Designing a minibinder against a LuxR-type protein

Our target is an HTH luxR-type domain-containing protein from Alphaproteobacteria.

Here is its sequence: MQTHRIKPPDLSVDVRLSHRERECLSWVAQGKSSTDIACILNISPRTVDSYMEKVCAKLRVRTRIEAVAIAASEGLVSTGWEGEGAGQELL

And here is the starting binder: QRELYLEIRYKDKIYNFYIDENGRLVFLDNGDPEDFRKVFDELDRLPKKSSFYIKFVRYKDLQ

Backbone model:
Amino acid sequence: MQTHRIKPPDLSVDVRLSHRERECLSWVAQGKSSTDIACILNISPRTVDSYMEKVCAKLRVRTRIEAVAIAASEGLVSTGWEGEGAGQELL
Amino acid sequence: QRELYLEIRYKDKIYNFYIDENGRLVFLDNGDPEDFRKVFDELDRLPKKSSFYIKFVRYKDLQ
């Protein structure tokens, strides 16, 4: 039996990230800091940073902002478009 | 339809990016591209509770 040494399939962000990684990334997309996310998820800020480091590695980006951009382009994080009913009434 | 703006506020400056269909950030200002790369590196190093805010808007909904 021969193992395949190939790159992972080009999968969406939803399939490549764990549940916790997606939660953290979604909150970063909402402008939340690691401290904020830690409070929301009842975990330590260091744990949040660890999840975001893994997210960046899996998405092959260097920064969490770049990771957010990829996820937003795939419609996997709330960008305020569908949920902006609460946040867009400014005019 | 899937045009996104990303506004980042950092150190009393506002940086605007367009997010393309591949998830890449495109700098929209006349600034030097090297300047926003420095901003990205600094944002990764910031204290966890401070300093930047993210706002997403569709390109045509800025009115």

Every structure and outcome we discuss comes from computation, and no affinity has been measured.

We begin with E3→V, in the binder's first strand. The starting design cannot be placed reliably on the target, so we can't say what E3 touches. The variant ranks worse. Its placement is just as uncertain, leaving no contacts to explain the result, and we keep the starting design.

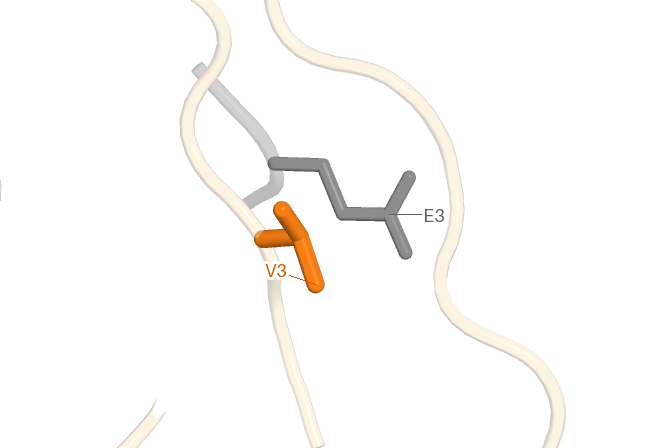
E3→V, with the old side chain in gray and the new one in orange; target residues, blue in these close-ups, are too distant to be drawn here. These views use one predicted model apiece and draw its polar contacts as dashes; a bond that most other predictions lack is treated as absent in the text.

Next comes P47→A, in the binder's helix, again with no reliable contacts for the old residue. Predicted affinity rises sharply, and this becomes the best design so far. The binder now takes up a definite position, with a hydrogen bond joining the backbones of A47 and the target's S34. Proline restricts the backbone and has no amide hydrogen to donate, so alanine probably frees this stretch to pair with the target.

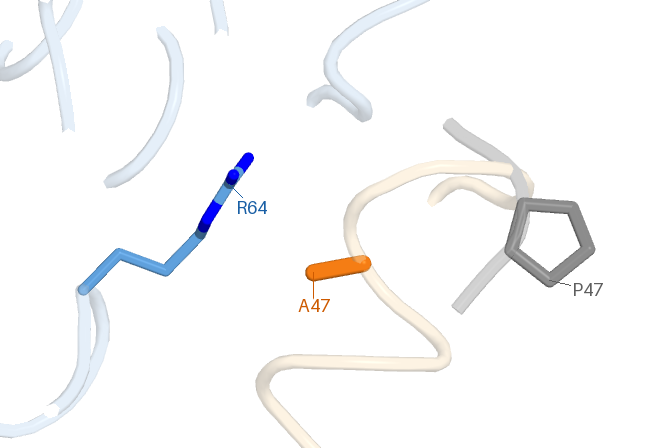
P47→A beside target R64, with the old binder laid onto the new pose.

With A47 in place, we try F40→L in the same helix, where the phenylalanine rests against target E66. This variant ranks better, and we keep it. Leucine touches both I65 and E66 on the target, and binder R37 gains a salt bridge to E66. Meanwhile, binder I54 shifts from target Q30 to G31, and binder F52 stops packing against G31 and I65. The smaller hydrophobic side chain may let the two helices settle together more comfortably.

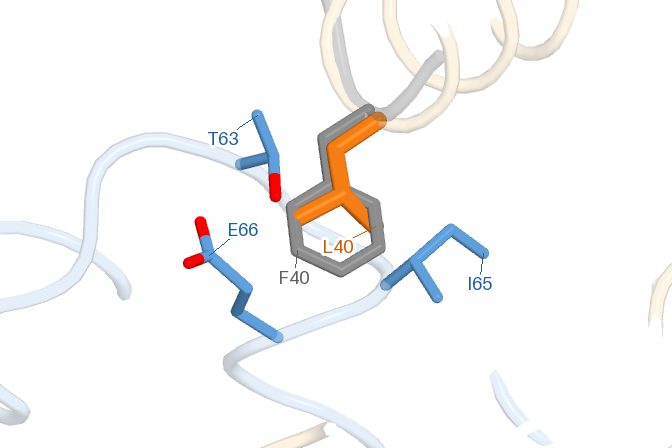
F40→L with target T63, I65 and E66.

Now take R2→P and F56→I together. R2, in a binder loop, has no lasting contact with the target, while F56, in the fourth strand, lies against target V68, A72 and T79. Predicted affinity rises, and both mutations go forward. P2 stays off the target. I56 gives up V68 but holds A72 and T79, and its binder neighbors K55 and V57 now meet target W81. Isoleucine favors strands and may seat this one better, though we can't divide the credit between the mutations.

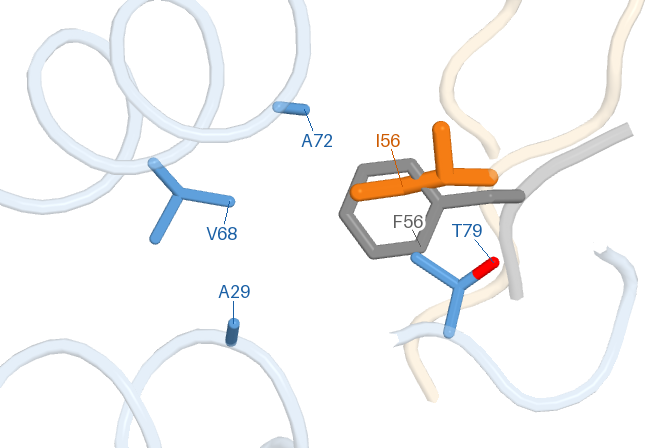
F56→I among target A29, V68, A72 and T79.

What about F52→L? This binder loop residue forms a hydrogen bond with target G31, backbone to backbone. The ranking hardly moves, so F52 stays. Leucine makes the same bond, which may be why the side chain matters little. Elsewhere, binder S51 gains a hydrogen bond to target D36, while binder K48 loses its backbone pairing with target T35, and K55 and V57 lose their packing against target W81.

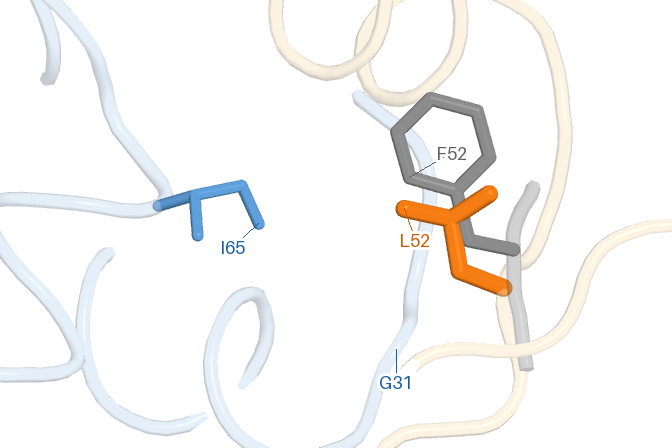
F52→L with target G31 and I65.

In the same loop, S50→E replaces a serine that only grazes target S33. Predicted affinity is essentially unchanged, and we keep serine. Glutamate makes the same glancing contact and apparently finds no partner for its charge.

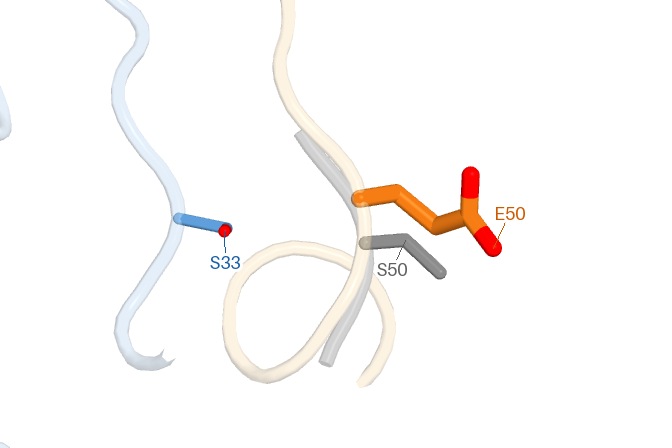
S50→E beside target S33.

Near the binder's C terminus, D61→L changes a loop residue that just brushes target W81. This variant ranks about level with the best design so far and is set aside. Leucine finds no stable contact, and binder K55 and V57 again lose their packing against W81, suggesting that those contacts contribute little.

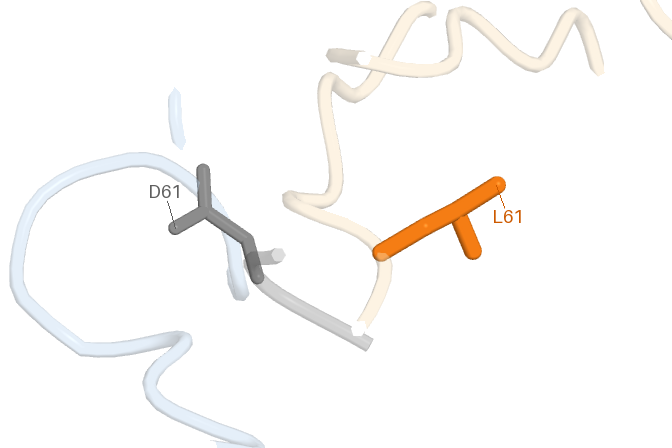
D61→L, with the old binder laid onto the new pose and no target residue near enough to draw.

Then we have V57→M, in the binder's fourth strand, where valine leans on target W81. There is no real change in rank, and valine remains. Methionine leans on the same tryptophan, so its extra length seems to add nothing.

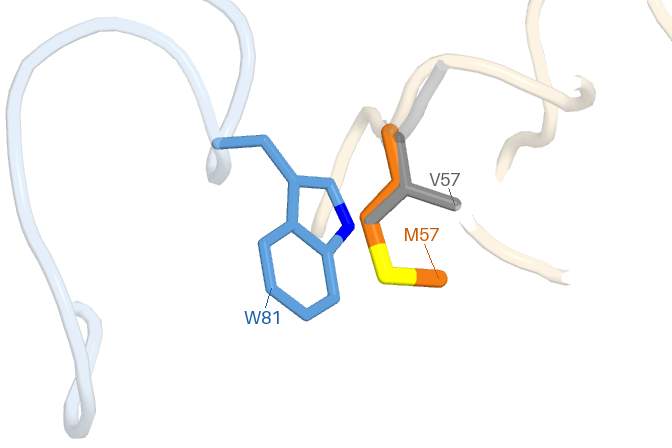
V57→M beside target W81.

The next variant combines Q1→S at the binder's N terminus with I14→T and Y18→L in its second strand. None of the old residues is in steady contact with the target. The combination ranks better and becomes the best design so far. The new residues don't engage the target either, so contacts don't explain the gain. An effect on the binder's own fold is possible, but we can't assign it to any one mutation.

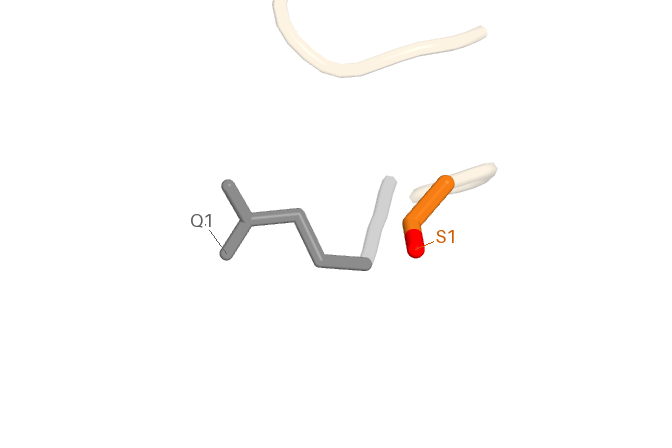
Q1→S, with no target residue close enough to draw.

On this new background we return to S50→E, with the serine still skimming target S33. Predicted affinity holds steady, and the mutation is dropped. As before, glutamate only skims S33, probably too lightly to matter.

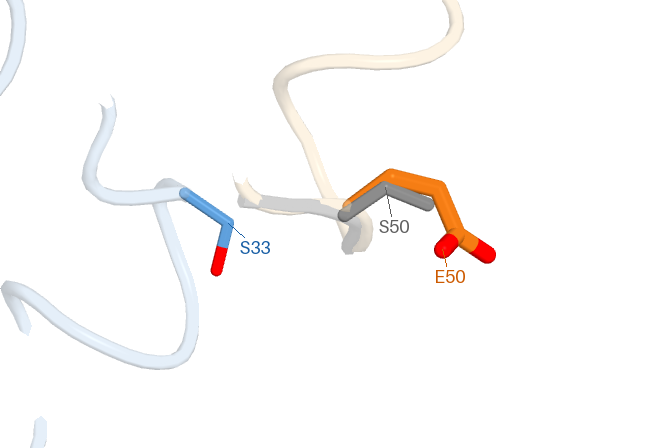
S50→E with target S33.

Suppose we pair S50→E with V57→M. At this stage the serine lightly touches target S33, and the valine only lightly touches target W81. The pair ranks about the same, and neither is kept. E50 still brushes S33, while M57 has no persistent contact. Both positions appear to lie on the fringe of the interface.

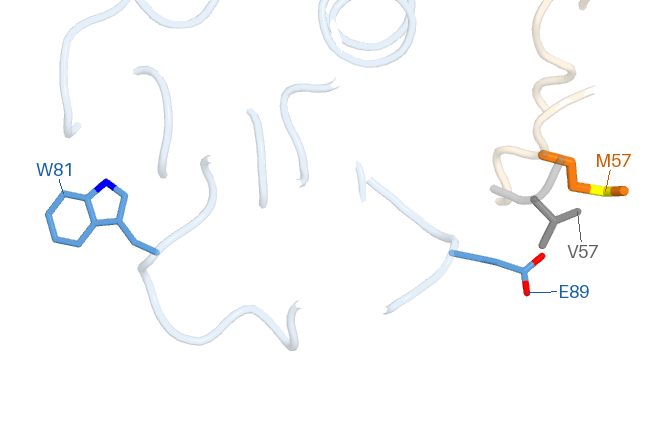
V57→M with target W81 and E89.

Now consider D35→R with F52→M. Binder D35 sits in the helix without a regular target partner, and F52 has its backbone bond to target G31. Predicted affinity stays about where it was, so we carry neither forward. R35 finds no partner, and M52 preserves the bond. Phenylalanine, leucine and methionine all serve at position 52, as we might expect for a contact made through the backbone.

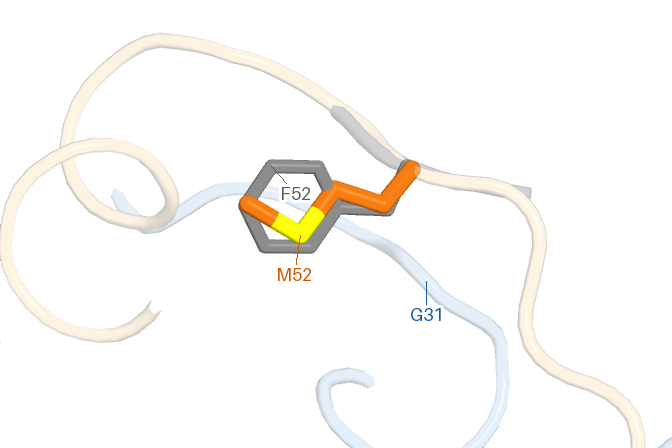
F52→M beside target G31.

One residue back is S51→L. This binder serine sits in light contact with target G31, S33 and D36. Predicted affinity falls steeply, and serine stays. Leucine actually presses against target K32 and D36, so closer contact is no guarantee of improvement. A plausible reading is that a bulky, nonpolar group crowds this polar patch and shields charged groups from water without offering hydrogen bonds in return.

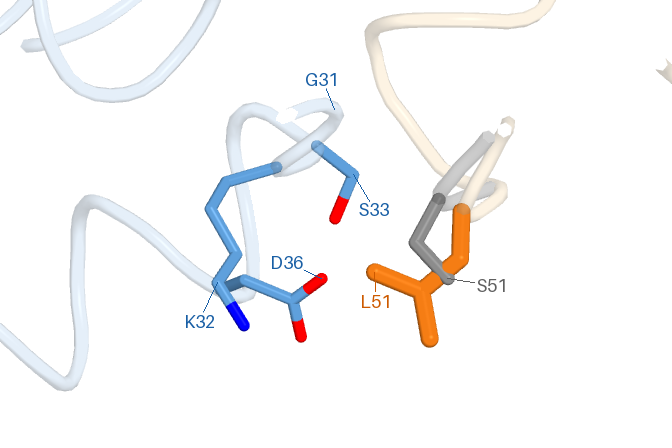
S51→L among target G31, K32, S33 and D36.

We turn to K13→R together with S50→E. K13, in the binder's second strand, makes no sustained target contact, and S50 grazes target S33. The result is roughly a tie, leaving the best design so far as it is. R13 preserves the positive charge and stays off the target, and E50 grazes S33, so the target presumably sees little difference.

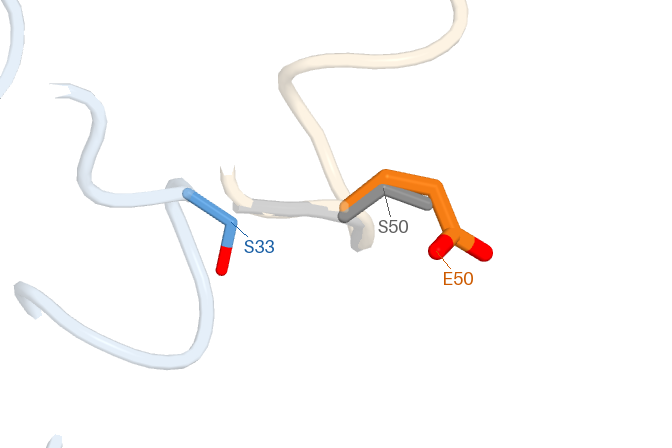
S50→E next to target S33.

Another variant brings together S50→Q, I56→S and R58→Q. Beforehand, binder S50 brushes target S33, I56 rests on target A72 and T79, and R58, in the same strand as I56, has no steady partner. This one ranks worse, and we discard it. Contacts at positions 50 and 58 are unchanged. S56 still touches T79 and adds hydrogen bonds to it, but loses A72. Binder F52 also returns to packing against target G31 and I65, and binder I54 moves from G31 back to Q30. The likeliest cost is lost hydrophobic packing at position 56, although that mutation isn't tested alone.

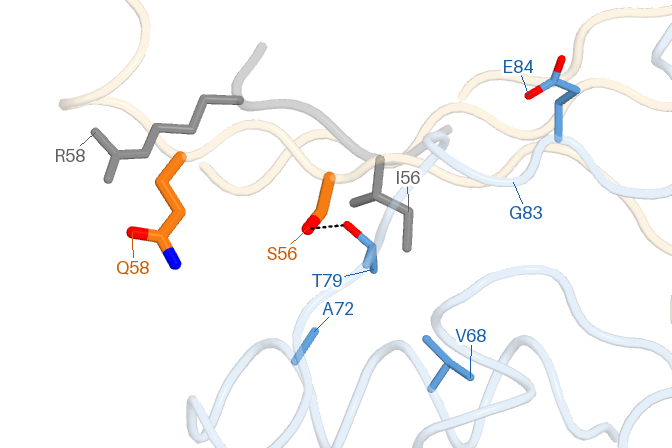
I56→S and R58→Q with target V68, A72, T79, G83 and E84.

Back in the binder's helix, we try R37→H with L43→V. R37 forms a salt bridge with target E66 while lying near the like charge of target R62, and L43 just reaches target I65. Predicted affinity falls, and both mutations are left behind. H37 only brushes R62, and the salt bridge is gone. V43 now packs against I65 and binder V57 against target G80, while binder K48 loses target D49. Losing the salt bridge may outweigh any relief from repulsion, but V43 could share the blame.

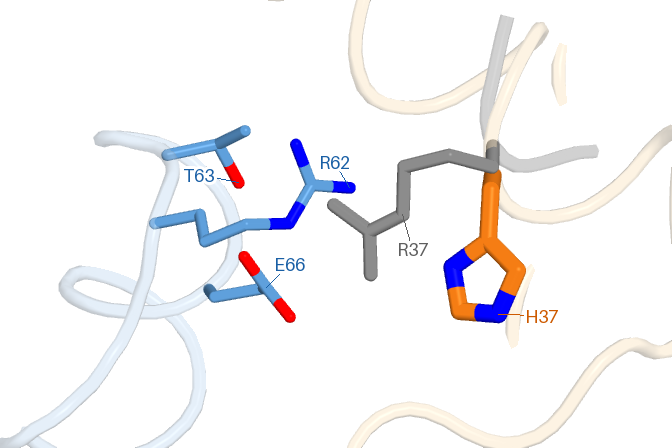
R37→H with target R62, T63 and E66.

The best design overall therefore carries Q1→S, R2→P, I14→T, Y18→L, F40→L, P47→A and F56→I. It ranks far better than the start, and its interface is predicted with confidence.

Here is its sequence: SPELYLEIRYKDKTYNFLIDENGRLVFLDNGDPEDFRKVLDELDRLAKKSSFYIKIVRYKDLQ

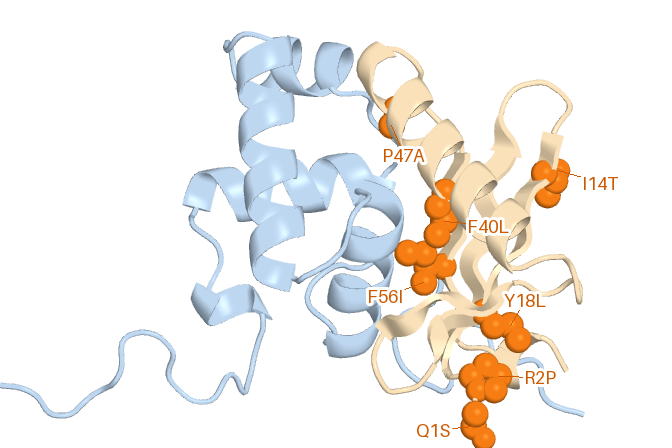
The whole final complex, with the target in pale blue, the binder in pale orange and side chains that differ from the start as orange spheres.

So what does this target want from a binder? The predictions favor a backbone that can pair with the target's own, with binder A47 and K48 bonding to target S34, K48 to T35, and F52 to G31. Alanine suits position 47 far better than proline, while position 52 accepts several large hydrophobic side chains.

They also favor hydrophobic cover for the target helix that carries I65, A69 and A72. Binder L4, I8, I19, L25, L40 and I56 provide it, with leucine preferred to phenylalanine at position 40, while binder I54 rests on target G31. Alongside come complementary charges: binder R37 pairs with target E66, D41 with R62, and D44 with R64. Many of these positions are never mutated here, so their roles rest on the modelled structure alone.

The predictions argue against proline at binder position 47 and a bulky hydrophobic residue like leucine at 51. More tentatively, they argue against a small polar residue at 56 and against giving up the arginine at 37. The substitutions tried at the fringe, at positions 50, 57 and 61, bring no gain in predicted affinity.